Student: How does a nanobody grip a surface where greasy aromatic side chains sit among charged ones, when burying the first risks stripping water from the second? The target is an L,D-TPase catalytic domain-containing protein from Acetobacteraceae.

Target sequence: MANLFEEFTASIGSIAMYFEEVAARVDKNPVSNPPTEGDWIVVSEDRHVIVLYKDGAIVKTITSFSTGGTWHGKPHPTPTGKGFKVIQKDADHESSLYKNPKTGRPAKMPLYVQFAPAVGFHVGDPGTASHGCIHLTQSDAQFVFDWSHVGTTHVWVIPRQQQHKKDAKDE

Starting nanobody: DVQLVESGGGLVQPGGSLRLSCAASESITSSDTLAWYRQGPGEQRELVAVIFRTGNIHYADSVKGRFTISRDNAKNMVYLLMSNLRPEDTAVYYCNRNFNTPWGQGTQVTVSS

A model of the two together, with the target as the first chain:
């Protein structure tokens, strides 16, 4: 077991530390054009990061999650756009689209935070692509659930760069 | 205009423990969400632990099982008990109320052999 980043940071000299501090000042936010006002959940599939903002300050960064769409080649993309808001929260939500095959009951979507029709954040395996929802670990889903507010928390899902690059070439 | 003053940082060896304290200039109530953040060299400030006003407590995965956030409203204090410290825990630690700015000066924790 080796944590190479720990060994590197412990051994880096003063000149390297100075350049890292300068770079950190320049690249404080991991997502392009971060929001400067309000409460936001910004999802960047390309950078594989979710960042929660309050009035431009980072509240929390999440890196263990999965989405729908092209991550595994399946045609169930997570909707993209900047204009979403949290529209419903339900701690014990049940899917309107999928059923538990053993019981015949709707599939469970714990700690659901909805931002689009039938799409939201909920507890799920972050290593497994979804049918459009955003799977979070139990801990991160609870944080998003506790932090967000219906009607006021914005959600921004940034489109994948491969699709954007294709569109930009046609311009 | 609540002021938050962090203290209790220092130099400690790997595997050691520290208790950070945060004193608030005004009353802290059960309706406040209280958090600890940290910022390592060349890194962005990141959430370490939070007590939501609902009573739910969250920890960053990197510190879960090693750090404990607590509060004492009667004393207007927030604490972070850090155990089994590792070099990657080296950072300036900040307490925070309701996810608001501005930030205090923080308290430096250095974990080095």
């Amino acid at each position: 077991m080796a944590n190479l980043f720990e060994e590197f940071t412990a051994s880096i000299g003063s000149i390297a530390m100075y350049f890292e501090e300068v770079a950190a000042r320049v690249d404080k936010n991991p997502v392009s054009n971060p929001p400067t006002e309000g409460d936001w959940i910004v999802v960047s599939e390309d950078r594989h990061v979710i960042v929660l903002y309050k009035d431009g300050a980072i509240v929390k960064t999440i890196t263990s999650f999965s989405t729908g769409g092209t991550w595994h080649g399946k045609p169930h993309p997570t909707p993209t756009g900047k204009g979403f808001k949290v529209i419903q929260k339900d701690a014990d939500h049940e899917s309107s689209l999928y059923k538990n095959p053993k019981t015949g009951r709707p599939a469970k979507m714990p700690l659901y935070v909805q931002f689009a029709p039938a799409v939201g954040f909920h507890v799920g395996d972050p290593g497994t692509a979804s049918h459009g929802c955003i799977h979070l670990t139990q801990s991160d889903a609870q944080f998003v659930f506790d932090w967000s507010h219906v009607g006021t928390t914005h959600v921004w899902v940034i489109p994948r760069q491969q699709q954007h690059k294709k569109d930009a070439k046609d311009e | 205009d609540v002021q938050l003053v962090e203290s209790g940082g220092g130099l400690v060896q790997p595997g050691g423990s520290l208790r950070l304290s945060c004193a608030a200039s005004e009353s802290i109530t059960s309706s406040d969400t209280l958090a600890w953040y940290r910022q390592g060299p060349g890194e962005q400030r990141e959430l370490v632990a939070v007590i939501f006003r609902t009573g739910n407590i969250h920890y960053a995965d990197s510190v879960k099982g090693r750090f404990t956030i607590s509060r004492d409203n009667a004393k207007n204090m927030v604490y972070l008990l850090m155990s089994n410290l590792r070099p990657e825990d080296t950072a300036v630690y900040y307490c925070n109320r309701n996810f608001n700015t501005p930030w205090g000066q923080g308290t430096q924790v250095t974990v080095s052999s």

Tutor: It has to match both chemistries. All structures and binding effects here are computed from modelled interfaces, not measured. Numbering runs sequentially along each chain, without an antibody scheme.

Initially, the binder's CDR2 covers a target helix: Leu47 from the adjoining framework, Val50, Phe52 and His58 meet target Phe143. Binder Phe52 also reaches target Asp146 and Trp147, while Phe99 in CDR3 lies against target Val59, Phe143 and Trp147. Each round is compared with the parent sequence, the best design so far.

Student: What does F52L/F99Y do?

Tutor: It is predicted to be strongly deleterious. Both binder rings lay against target Phe143 and Trp147, and the variant has no reliable pose. Removing one ring and adding a hydroxyl to the other may spoil that nonpolar fit.

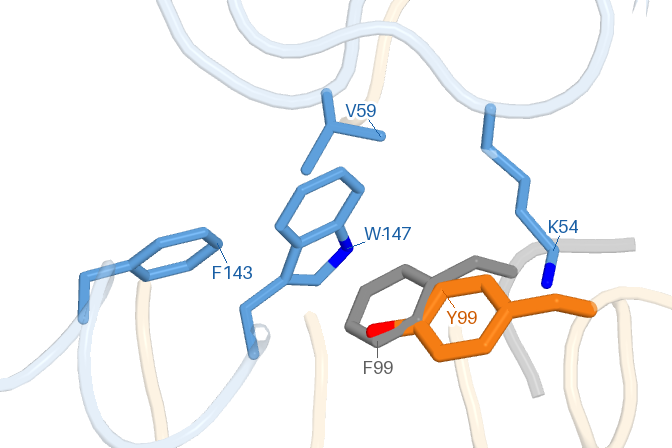
F99Y near target Lys54, Val59, Phe143 and Trp147, with the old side chain gray, the new one orange and target residues blue. Dashes in these pictures mark polar contacts in a single prediction; the text goes by what most predictions agree on, which may be fewer bonds.

Student: And V50L/F99S?

Tutor: This pair is computed to be favorable and becomes the parent sequence. The pose shifts. Binder Leu50 only grazes target Phe143 and Trp147, and position 99 trades its ring contacts for a backbone hydrogen bond to target Lys54. Binder Arg97 bonds there too, and framework Gln44 gains target Gly56 and Ile58, though Asn56 stops packing on target Asp146. The benefit may come from the reseating as a whole.

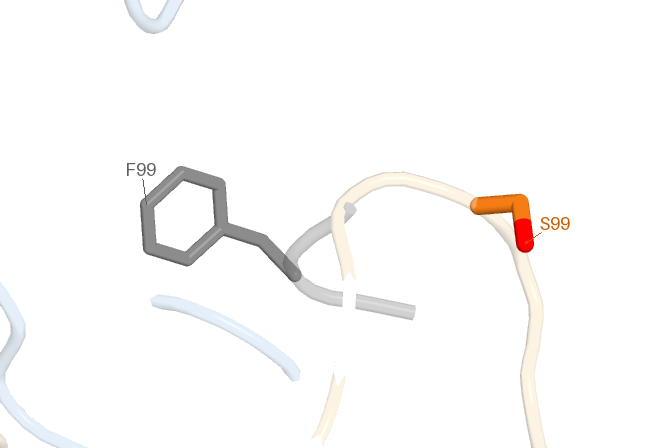
F99S, with the earlier binder overlaid on the variant's pose.

Student: What about N96Y/R97Y in CDR3?

Tutor: The predicted effect is strongly deleterious. Binder Asn96 rested against target Lys54 while the Arg97 backbone bonded to it. No dependable pose emerges with the tyrosines, which may crowd this spot.

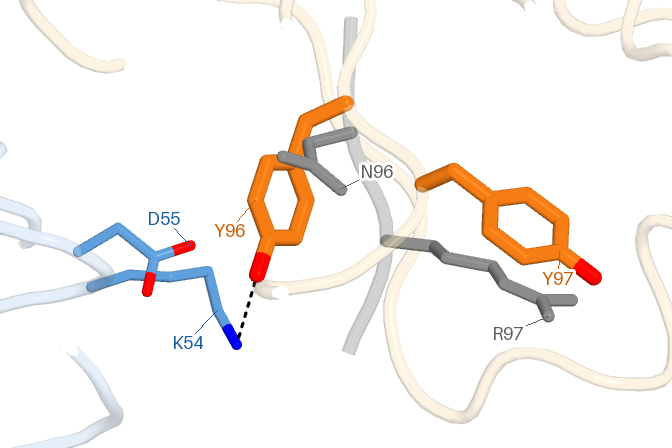
N96Y/R97Y beside target Lys54 and Asp55.

Student: How does H58F/S99K fare?

Tutor: It is predicted to be beneficial, and both replacements are carried forward. Binder position 58 still meets target Phe143, and position 99 keeps its backbone bond to target Lys54. Phenylalanine is less polar than histidine and plausibly suits an aromatic neighbor better, but the lysine may contribute too.

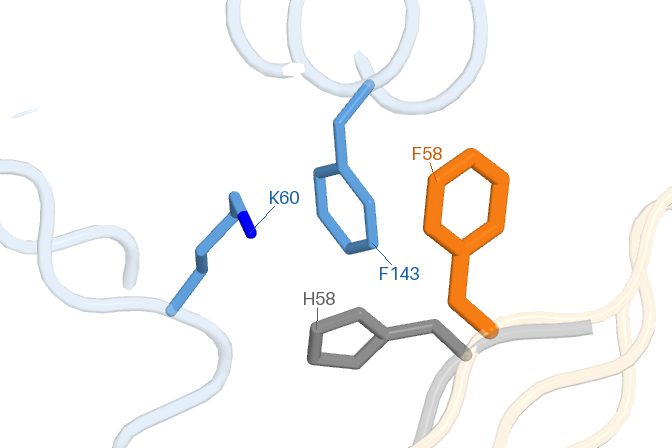
H58F with target Lys60 and Phe143.

Student: What follows from R97H/N98V?

Tutor: A strongly unfavorable result is computed. Binder position 97 loses its bond to target Lys54, and Asn96, Lys99 and Trp103 lose their hold on it as well. Binder position 98, formerly brushing target Asp39 and His149, now just brushes that lysine. The loop seems to disengage as a unit.

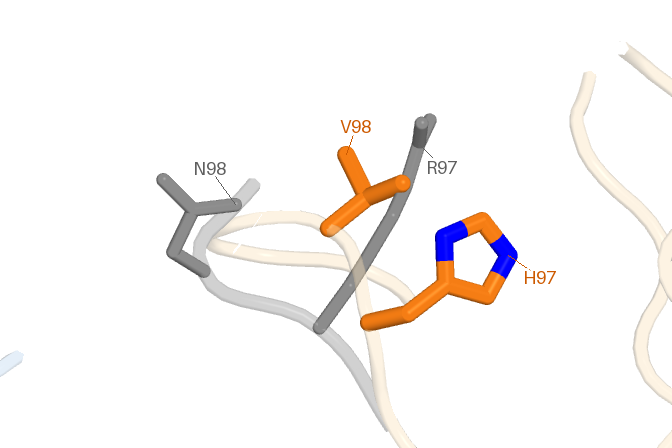
R97H/N98V, with the earlier binder overlaid on the variant's pose.

Student: And N98V in the combination F52G/N98V?

Tutor: That is predicted to be strongly deleterious, with no credible pose. Glycine removes the binder ring covering target Phe143, Asp146 and Trp147. Since Val98 appears in both this round and the previous one, it may share the blame.

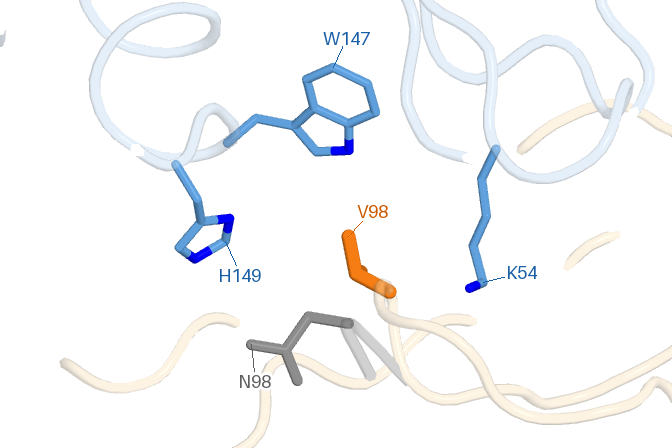
N98V overlaid on the parent's pose, near target Lys54, Trp147 and His149.

Student: What happens with F58L/R97G?

Tutor: It is computed to be strongly unfavorable, although binder Leu58 still meets target Phe143 and Gly97 keeps the backbone bond to target Lys54. In the framework, Tyr37 gains contact with that lysine, while Gln44 and Trp103 lose target Ile58 and Ala57, respectively. These changes hardly explain so large a drop; a missing ring or a floppier loop might.

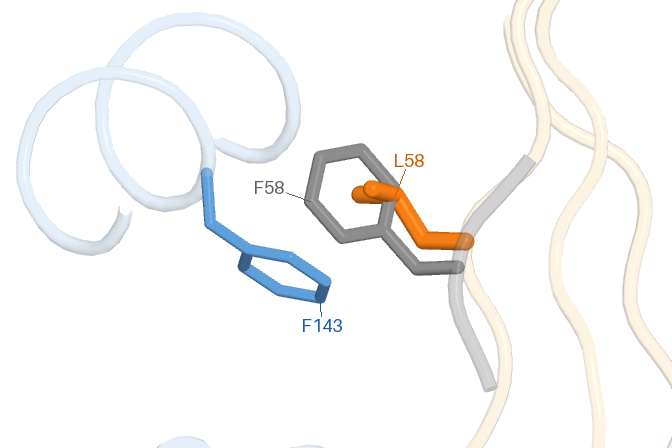
F58L beside target Phe143.

Student: Where does F52K/K99S lead?

Tutor: To a strongly deleterious prediction. The binder adopts a different pose, with Lys52 forming salt bridges to target Glu37 and Asp55, and Ser99 leaving target Lys54 for Ile58. An earlier parent sequence had Ser99, so suspicion falls on the charge at 52. The new salt bridges apparently cannot make up for abandoning the aromatic patch.

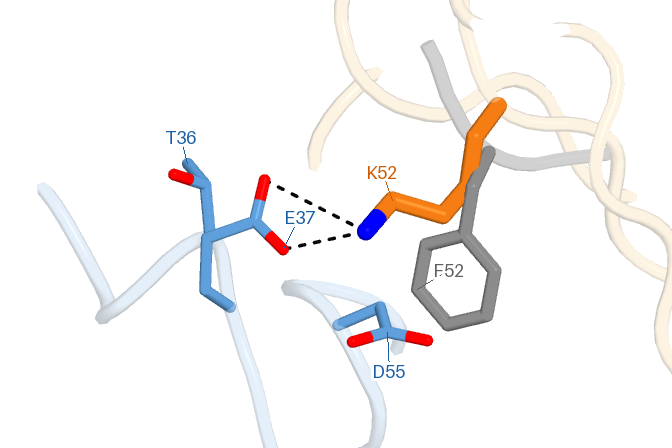
F52K near target Thr36, Glu37 and Asp55, with the earlier binder overlaid on the variant's pose.

Student: How about F58W/N96A?

Tutor: The pair is computed to be strongly unfavorable and yields no trustworthy pose. Tryptophan may be too bulky beside target Phe143, or alanine may remove support that binder Asn96 gave at target Lys54.

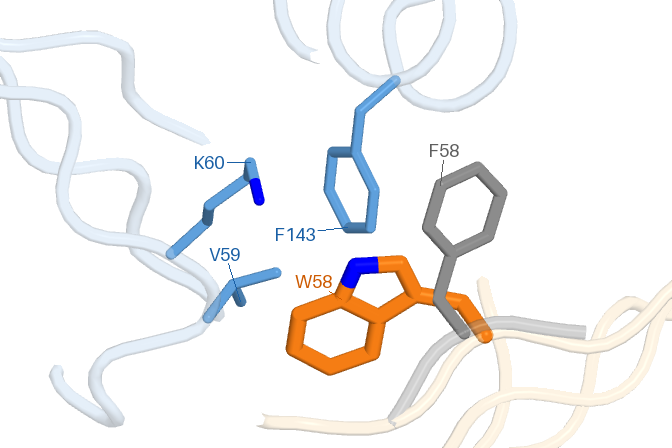
F58W overlaid on the parent's pose, near target Val59, Lys60 and Phe143.

Student: And F58I/K99Q?

Tutor: This is predicted to be strongly deleterious, again without a settled pose. Glutamine could in principle make the same backbone bond to target Lys54 as binder Lys99 did. That points tentatively to isoleucine, which offers target Phe143 no flat ring.

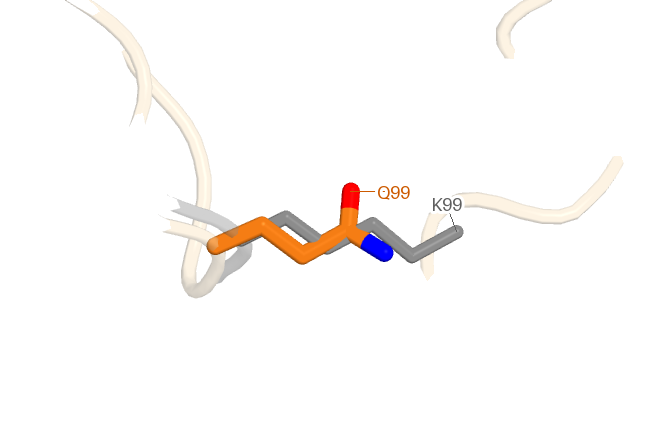
K99Q overlaid on the parent's pose.

Student: What is the result of T33N/F58H/N100D?

Tutor: It is computed to be unfavorable. Binder Asn33 in CDR1 makes a new, faint contact with target His149, and position 100 remains unengaged. Binder His58 still meets target Phe143, joined by Leu50, but Trp103 loses its packing on target Lys54 and Asp55. The more polar ring or the added negative charge could be responsible.

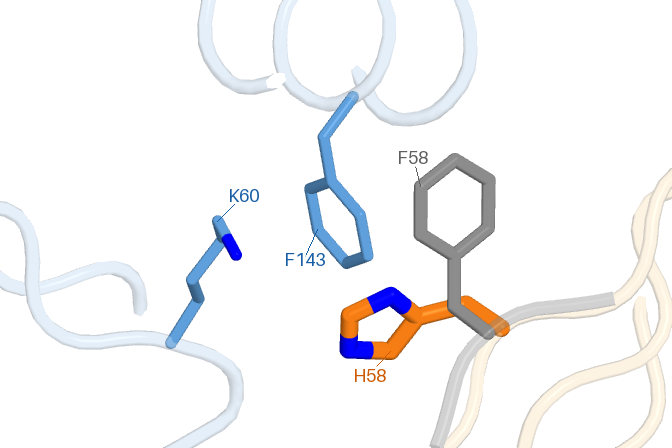
F58H with target Lys60 and Phe143.

Student: What does F52Y/N56D/R97N give?

Tutor: A strongly deleterious outcome is predicted, and the pose is unresolved. Binder Asn56 lay near target Asp146, so aspartate could introduce repulsion. The replacements also add a hydroxyl at the aromatic patch and alter the loop bonded to target Lys54, leaving the cause open.

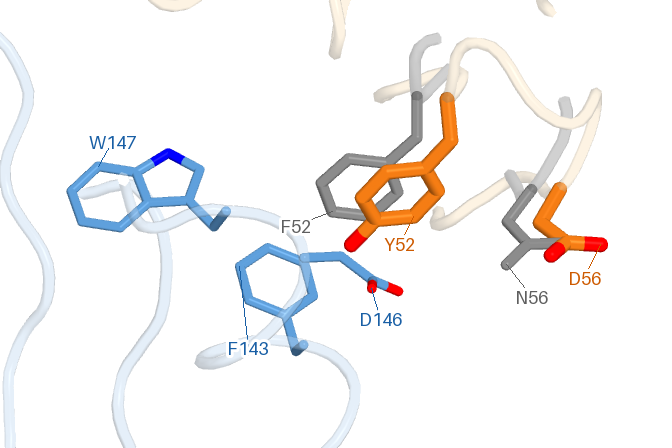
F52Y/N56D near target Phe143, Asp146 and Trp147.

Student: And T33N/F58Y/R97L?

Tutor: These are predicted to be beneficial, giving a new parent sequence. Where binder Thr33 had no lasting contact, Asn33 hydrogen-bonds to the backbone of target Trp147, and neighboring Asp32 bonds to target His149. Binder Tyr58 keeps a ring against target Phe143. Binder Leu97 preserves the backbone bond to target Lys54, though Lys99 loses its own. Recruiting CDR1 plausibly helps, but Asn33 was also present in an unfavorable combination, so it cannot take sole credit.

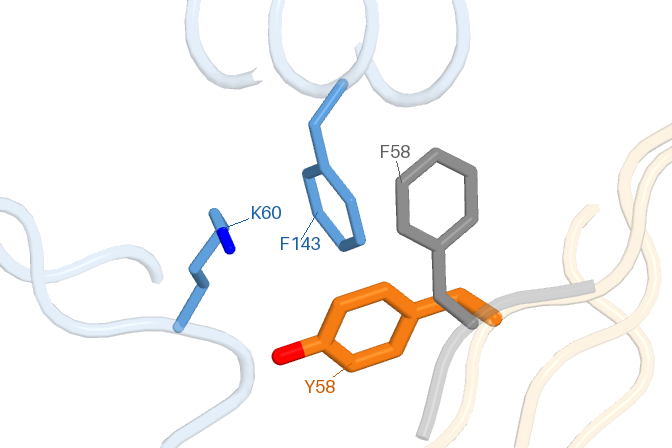
F58Y with target Lys60 and Phe143.

Student: How does F52V/N96L compare?

Tutor: It is computed to be strongly unfavorable, with no convincing pose. Valine probably covers too little of target Phe143 and Trp147, while leucine removes the binder's small polar amide beside target Lys54.

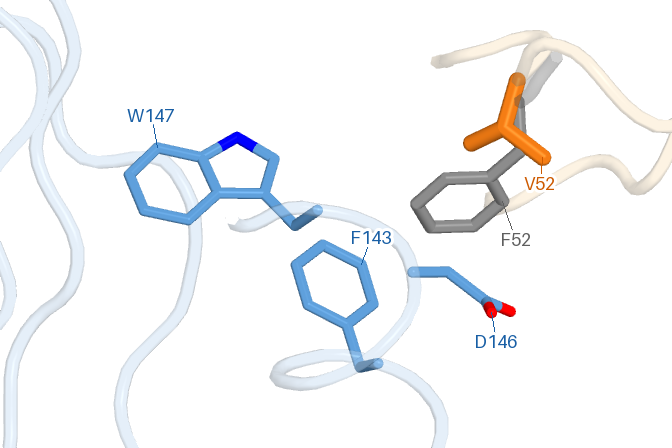
F52V overlaid on the parent's pose, near target Phe143, Asp146 and Trp147.

Student: What about L50N/F52P?

Tutor: The prediction is strongly deleterious. Binder position 50 loses its light touch on target Trp147, and Pro52 merely skims target Asp146. Farther away, binder Asn33 and Leu97 lose their hydrogen bonds, and Trp103 no longer packs on target Asp55. Stripping nonpolar surface from CDR2 appears to loosen the wider interface.

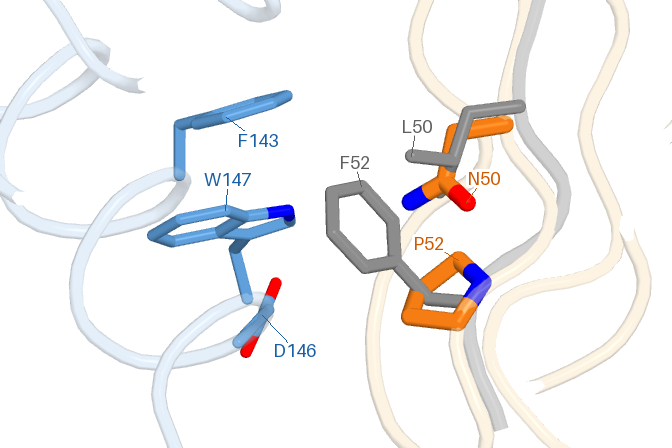
L50N/F52P near target Phe143, Asp146 and Trp147.

Student: And L50Y/F52E/N96D?

Tutor: That set is computed to be strongly unfavorable, and no firm pose results. Glutamate would put a negative charge where binder Phe52 met target Asp146 and its aromatic neighbors. Added bulk at binder position 50, or the changed partner for target Lys54 at 96, could also matter.

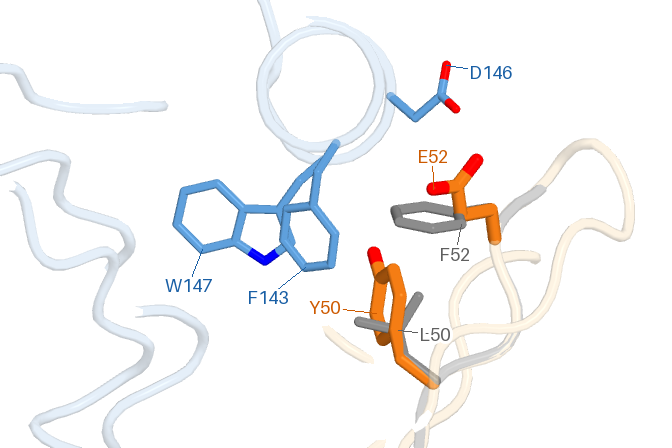
L50Y/F52E overlaid on the parent's pose, near target Phe143, Asp146 and Trp147.

Student: What comes of N33V/F52N?

Tutor: It is predicted to be strongly deleterious. Binder Asn52 hydrogen-bonds to the backbones of target Phe143 and Trp147, and Tyr37, Gln44 and Leu50 gain contacts. However, binder positions 32 and 33 lose their bonds to target His149 and Trp147, and Asn96 leaves target Lys54. The gains seemingly cannot offset losing both the ring and the CDR1 bonds.

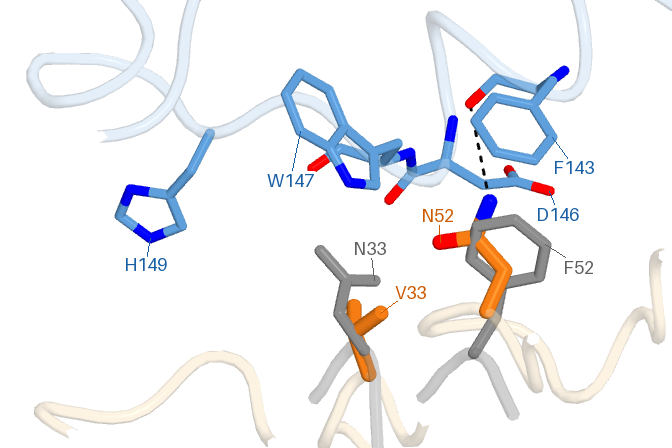
N33V/F52N near target Phe143, Asp146, Trp147 and His149.

Student: And F52Y/L97V?

Tutor: This is computed to be strongly unfavorable, with the pose uncertain. Both replacements look conservative, yet tyrosine's hydroxyl may not fit against the target helix, and valine's branching may distort the binder backbone that bonded to target Lys54.

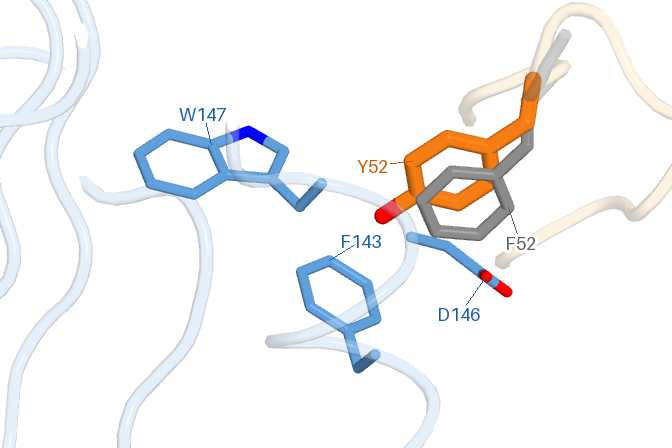
F52Y overlaid on the parent's pose, near target Phe143, Asp146 and Trp147.

Student: Which design comes out best overall?

Tutor: The one carrying T33N/V50L/H58Y/R97L/F99K relative to the start. Its predicted binding is far better than the original's, and its interface is modelled with confidence.

Final nanobody: DVQLVESGGGLVQPGGSLRLSCAASESITSSDNLAWYRQGPGEQRELVALIFRTGNIYYADSVKGRFTISRDNAKNMVYLLMSNLRPEDTAVYYCNLNKNTPWGQGTQVTVSS

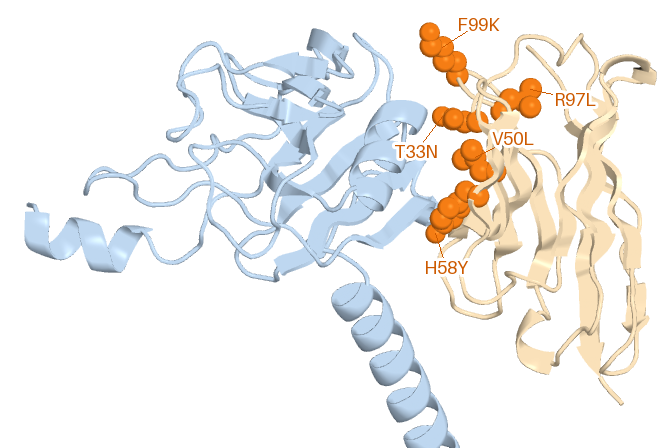
The final complex, with the target pale blue, the binder pale orange and side chains that differ from the start as orange spheres.

Student: So what does this target want from a binder?

Tutor: The predictions favor aromatic cover on the helix with polar contacts around it. Binder Phe52 spans target Phe143, Asp146 and Trp147, and tyrosine or phenylalanine at 58 adds a ring against target Phe143. At the edge, binder Asp32 bonds to target His149, and Asn33 to the backbone of target Trp147.

In CDR3, they favor small, polar Asn96 and a backbone at 97 that reaches target Lys54, with leucine or arginine as its side chain. The framework matters in the model too. Binder Arg45 and Leu47 form backbone bonds with target Ile58, Glu43 and Glu46 make salt bridges to target Lys28, and Trp103 engages target Asp55 and Ala57.

They weigh against replacing binder Phe52 or Asn96, against aliphatic side chains or tryptophan at 58, and against valine at 98. Because the replacements always came in groups, these are recurring patterns rather than isolated effects.